The target is Immunity protein 22 from Chryseobacterium.

Target sequence: MKEKVYSIDNYWDMTVIEGMADFKDNPCYFVNIFSENQNDWTDEYLLTLLPEDILILGKEVWKYWLYWLATSKETKIPHPHDYADQRKNKSFENLLSVDQNPEEYIKAEHNYQNQIVFNDYLQSNSPTMKAKGLFSGKIDGTETFVEWLDEVPLL

Starting binder sequence: MARSRSELSPRKQAFLKALFILLQRRGGLTRRPKEEDVEAIIELFREYFRDSGEDIEEAEEEIRRLARLEITNASLIRLMVWYLAR

Here is the predicted structure of the unmutated complex.
């Protein structure tokens, strides 16, 4: 029936593009399949199963993104991708020494490390299922559900 | 800097659809961008925005910066949406 959505990104006002949800009680990452024939997004998704420890990292990445959106004007912490760019050029220790907000930089560093691990997992693990997804509830992922239909195993 | 959400122009939406197709074809959205993919993205941006008033050099710099973040192609597209909506 309806399954829990952990995160959702509709890329500004497009359809549901990517996120994390349960699939038959197992966490998964999902991404929309774009139809070249229709030149549009579909209601079909590629699903990659997530181990619990990877789901936890993904939820922390999503939680940090929401936190940063809510607080960035006050904390003055760089956008997560600006932080990552700085981190490739400077050690975490050096970033702390020039900034007066060390607690926020600790959070940014945890997010940076979580994102690396999560992305490495997705790059190393191909989708195993295709399914039609019917999303309902709030689009922001806080009270969002999905019903998966027409499931097709992939190689 | 955060901004109020606004509708993306039809040109920007068309670019994003073309970008999705490009990256879906080139190994999938869960893969990291390769150097040749970054160049293809920049060429696609130029094709869609050459006569639009967008700062092509600024966009090229941003696309290269995003590709260095060790992110997936899906994440790169998401960050491009953020860039285009500013």

All structures, and all verdicts on whether a substitution strengthens, weakens or preserves binding, are computed rather than measured.

The first trial makes R78D in the binder's fourth helix, and predicted affinity falls sharply. In the starting design, which serves as the baseline, R78 lies against target D9 and Y11 and forms salt bridges with D9 and E18. The variant cannot be placed reliably on the target, plausibly because aspartate brings a negative charge to an already acidic patch.

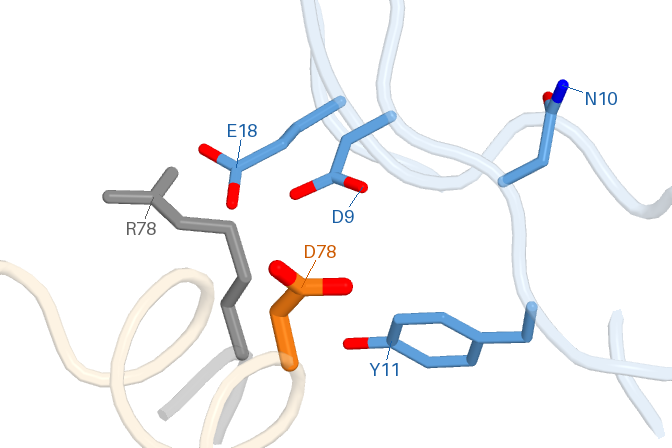
R78D beside target D9, N10, Y11 and E18, with the old side chain in gray, the new one in orange and target residues in blue. The close-ups each come from a single predicted structure, whose polar contacts are dashed; the text goes by what most predictions agree on, which may be fewer bonds.

A74L, in the same helix, leaves predicted affinity about level. A74 hydrogen-bonds through its backbone to target Y11, whereas leucine rests against Y11, E18 and V31. Meanwhile, binder F20 loses its contact with Y11 and binder L29 its contact with V31, so the new packing may merely replace the old. The baseline keeps alanine.

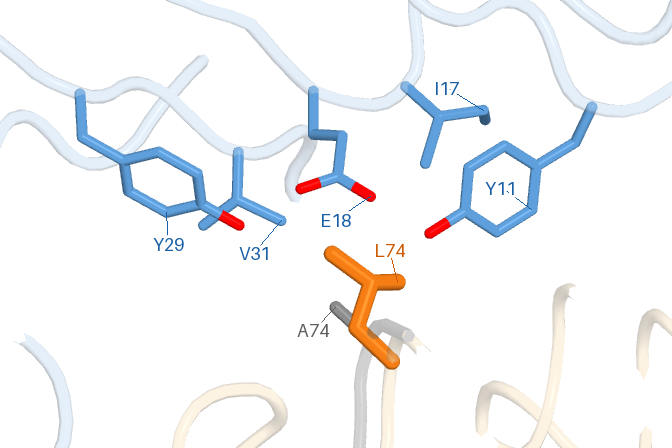
A74L with target Y11, I17, E18, Y29 and V31.

R65N, in the third helix, is strongly disfavored by the calculation. The arginine hydrogen-bonds to target H81, pairs with D82 and lies against D85. No dependable binding arrangement emerges with asparagine, which probably lacks both the reach and the charge to engage this acidic helical surface.

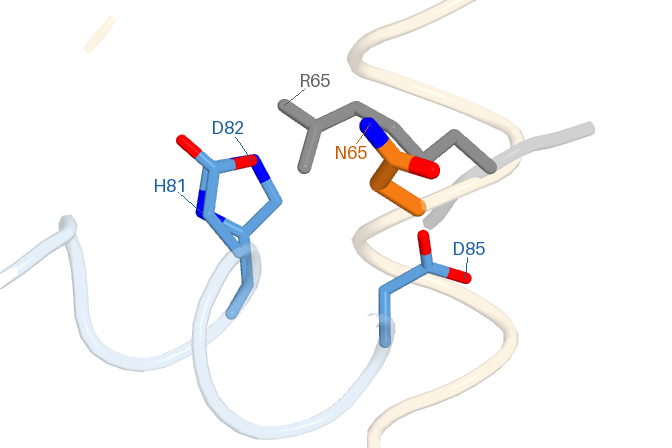
R65N with target H81, D82 and D85.

R25H+R68E alters the first and third helices together and brings a large predicted loss. In the baseline, R25 forms a salt bridge with target E36, while R68 forms one with target D85 and hydrogen-bonds through its backbone to K88. The variant's position on the target is uncertain. A mostly neutral histidine could weaken the first pairing and glutamate could repel D85, but the trial does not separate these effects.

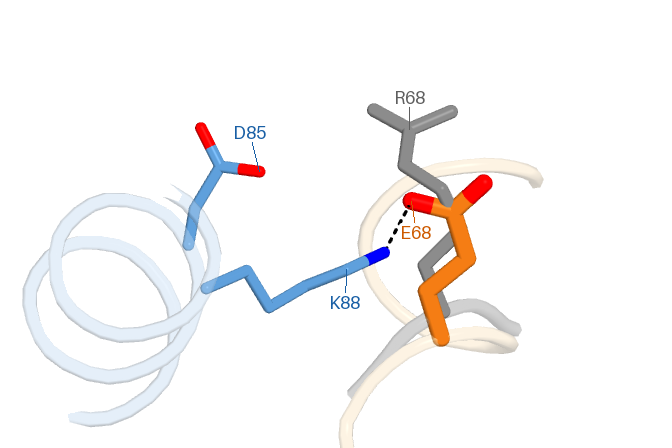
R68E with target D85 and K88.

With R68Y+I77M, predicted affinity falls steeply. Tyrosine removes the positive charge facing target D85, and methionine replaces a branched fourth-helix side chain that rests on target Y11. The calculation yields no trustworthy complex, and either substitution, or both, could be responsible.

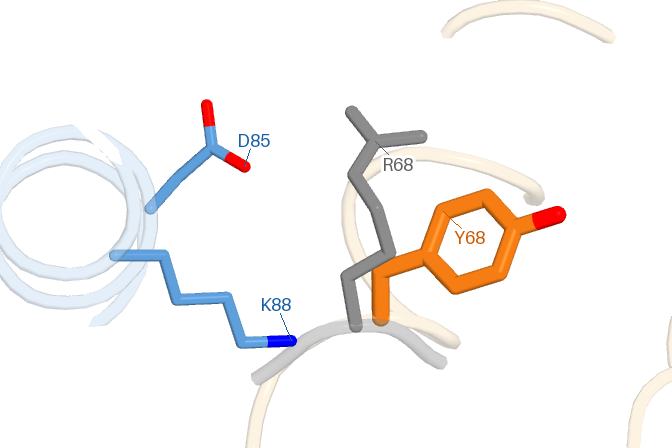
R68Y with target D85 and K88.

A2G, in the binder's N-terminal loop, is essentially neutral in the calculation. Neither alanine nor glycine makes lasting contact with the target. Binder F20 picks up a contact with target N32 without evident benefit, and the substitution is not retained.

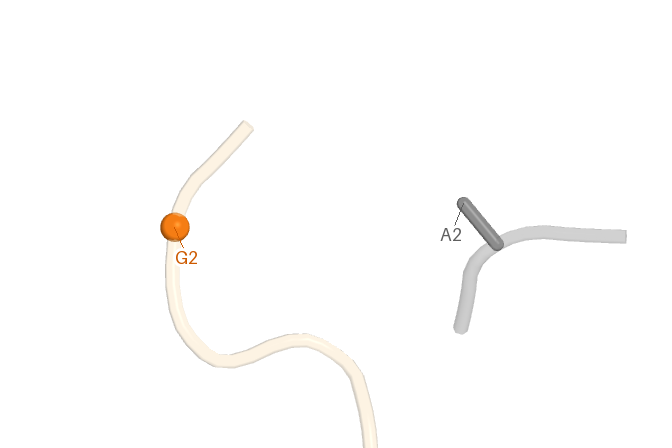
A2G, with the old binder laid onto the new pose and no target residue near enough to draw.

Q24I, in the first helix, produces a large predicted loss. The glutamine hydrogen-bonds to the backbone of F34 in a target loop. Isoleucine has no side-chain group able to do so, which may explain why the variant finds no well-defined placement.

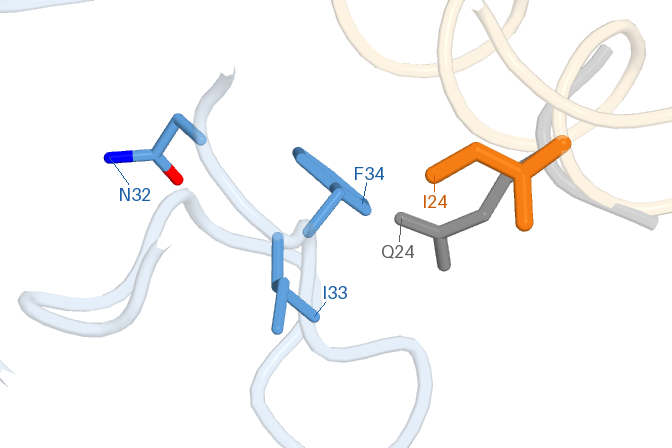
Q24I with target N32, I33 and F34.

R25Q is disfavored by the calculation. Arginine lies along target E36 and pairs with its carboxylate, while the glutamine variant gives no reliable model of the contacts. Glutamine is polar but uncharged, so the result suggests that positive charge matters here. That fits the earlier trial containing R25H, without establishing histidine's share of that loss.

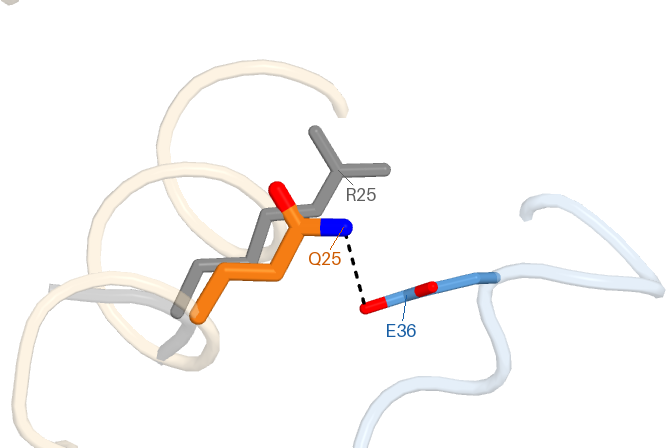
R25Q with target E36.

Q24S lowers predicted affinity greatly, and the bound arrangement is left unresolved. Serine can form hydrogen bonds, but is probably too short to reach the backbone of target F34 as glutamine does. Polarity alone appears insufficient. The starting design remains the baseline.

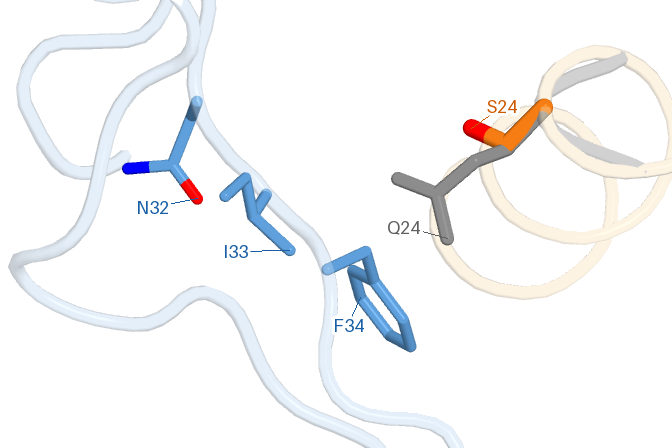
Q24S, with the variant laid onto the earlier design's pose, beside target N32, I33 and F34.

R5F, in the N-terminal loop, brings a large predicted gain. Arginine lies against target W12 and D13. Phenylalanine instead settles against W12 and W41, and its backbone hydrogen-bonds to that of target Y11. Its binder neighbors S4 and S6 also acquire hydrogen bonds to target D13.

An aromatic ring suits the broad, largely nonpolar faces of tryptophans, and it may seat the loop so that these polar contacts can form. The gain comes even though binder F20 and I77 lose their packing against target Y11, and binder R68 its salt bridge to target D85. R5F enters the baseline.

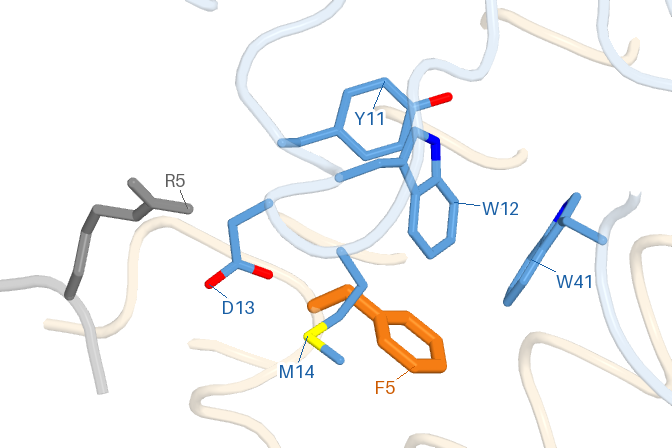
R5F, with the old binder laid onto the new pose, among target Y11, W12, D13, M14 and W41.

On this background, L79A in the fourth helix is favored by the calculation. Leucine presses against target H81, which alanine only grazes. Binder I71 now meets H81, binder W82 reaches target W12, and the backbone of binder F5 hydrogen-bonds to target D13, while binder F5 and I77 give up contact with W12. The smaller side chain may let its neighbors settle more comfortably, making the benefit indirect. The baseline becomes R5F+L79A.

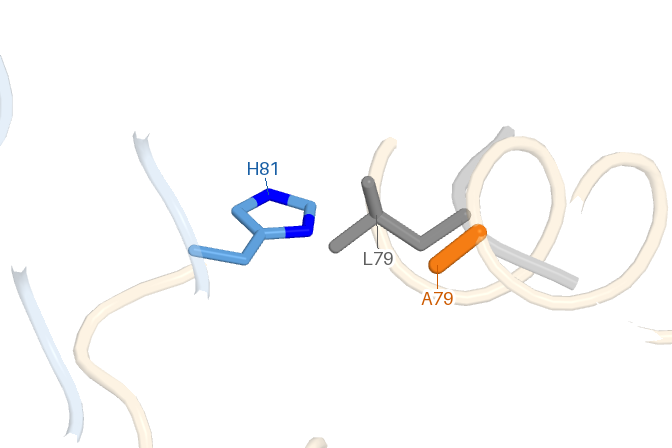
L79A with target H81.

Q24L causes a steep fall in predicted affinity. In the current baseline, glutamine both lies against target F34 and hydrogen-bonds to its backbone. Leucine offers similar bulk without the amide, and no convincing complex results. Taken with isoleucine and serine, it suggests that this position needs reach and hydrogen bonding together.

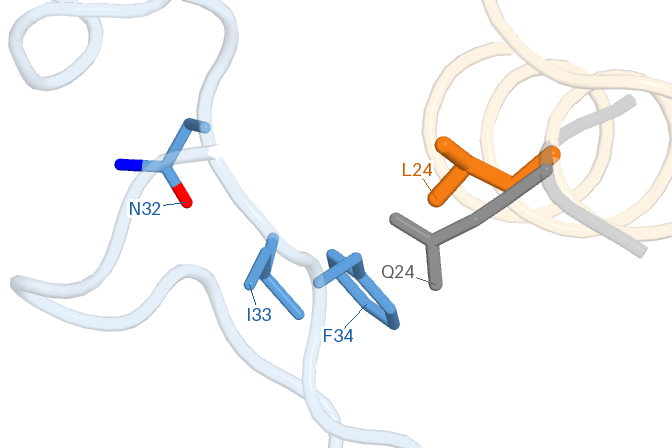
Q24L with target N32, I33 and F34.

L16I, in the first helix, makes no appreciable difference to predicted affinity. Leucine has no persistent contact with the target, and isoleucine only brushes target W41. Binder F5 regains its backbone hydrogen bond to target Y11 as binder A74 loses its own, possibly an even exchange. The baseline is unchanged.

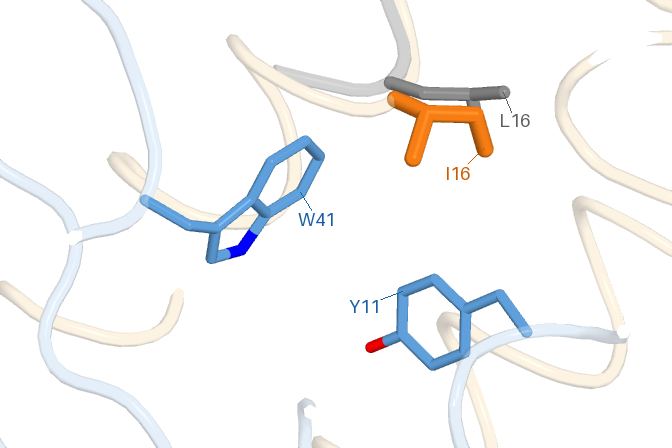
L16I with target Y11 and W41.

With T30L, in the loop after the first helix, predicted affinity holds roughly steady. Threonine already touches target Y29 and L122, and leucine keeps these contacts while adding V31. The extra nonpolar contact brings no clear advantage, for reasons the contacts do not reveal, and threonine stays.

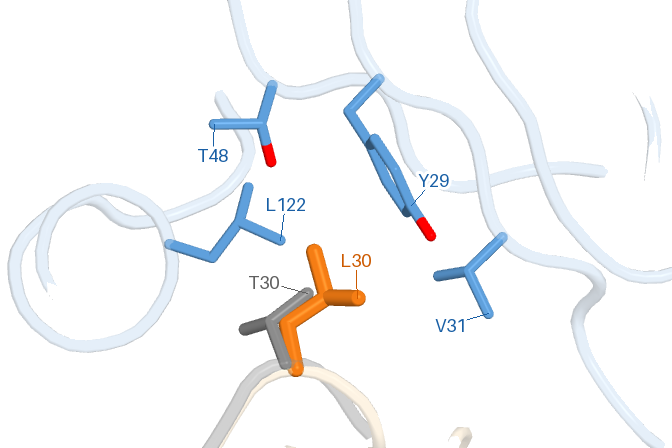
T30L with target Y29, V31, T48 and L122.

L16I+R78K gives a predicted gain. Position 16 makes no sustained target contact before or after. In this baseline, R78 forms a salt bridge with target D9 and lies against Y11 and W12. Lysine preserves all of this and adds packing against D9 and W65. Its slender, flexible chain may fit better among the aromatic rings while keeping the positive charge that R78D reverses. Since L16I alone is neutral on the same baseline, R78K is the likelier source of the gain, although a joint effect cannot be excluded. Both substitutions are kept.

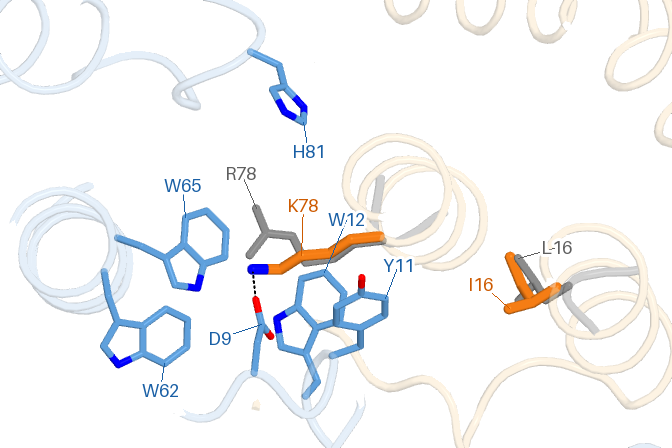
L16I+R78K with target D9, Y11, W12, W62, W65 and H81.

The best design of the series is R5F+L16I+R78K+L79A. The calculation favors it strongly over the start and models its interface with confidence.

Final binder sequence: MARSFSELSPRKQAFIKALFILLQRRGGLTRRPKEEDVEAIIELFREYFRDSGEDIEEAEEEIRRLARLEITNASLIKAMVWYLAR

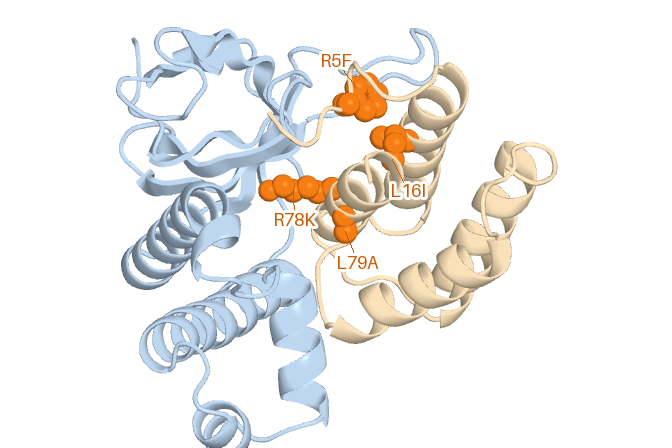
The whole final complex, with the target in pale blue, the binder in pale orange and the side chains that differ from the start as orange spheres.

Against this target, the predictions favor a binder that combines packing on aromatic residues with positive charges facing acidic ones. At binder position 5 they prefer phenylalanine to arginine. In the final model its ring lies against target M14 and W41, flanked by serines that hydrogen-bond to target D13. Position 78 calls for a positive side chain, apparently best as lysine, which pairs with target D9 amid Y11, W12 and W65. A small residue at 79 is preferred beside target H81.

The predictions also favor keeping glutamine at 24 for the backbone of target F34, arginine at 25 for target E36, and arginine at 65 for target D82 and D85. Binder K17, F20, I21, L69 and W82 line the modelled interface as well, though no trial varies them. Positions 2, 16, 30 and 74 tolerate the substitutions tried, with no clear gain from any of them alone.

The changes to avoid, by these calculations, are an acidic residue at 78, a shorter neutral one at 25 or 65, and a nonpolar or very short one at 24. Replacing R68 also warrants caution, although it is disfavored here only in combination with other substitutions.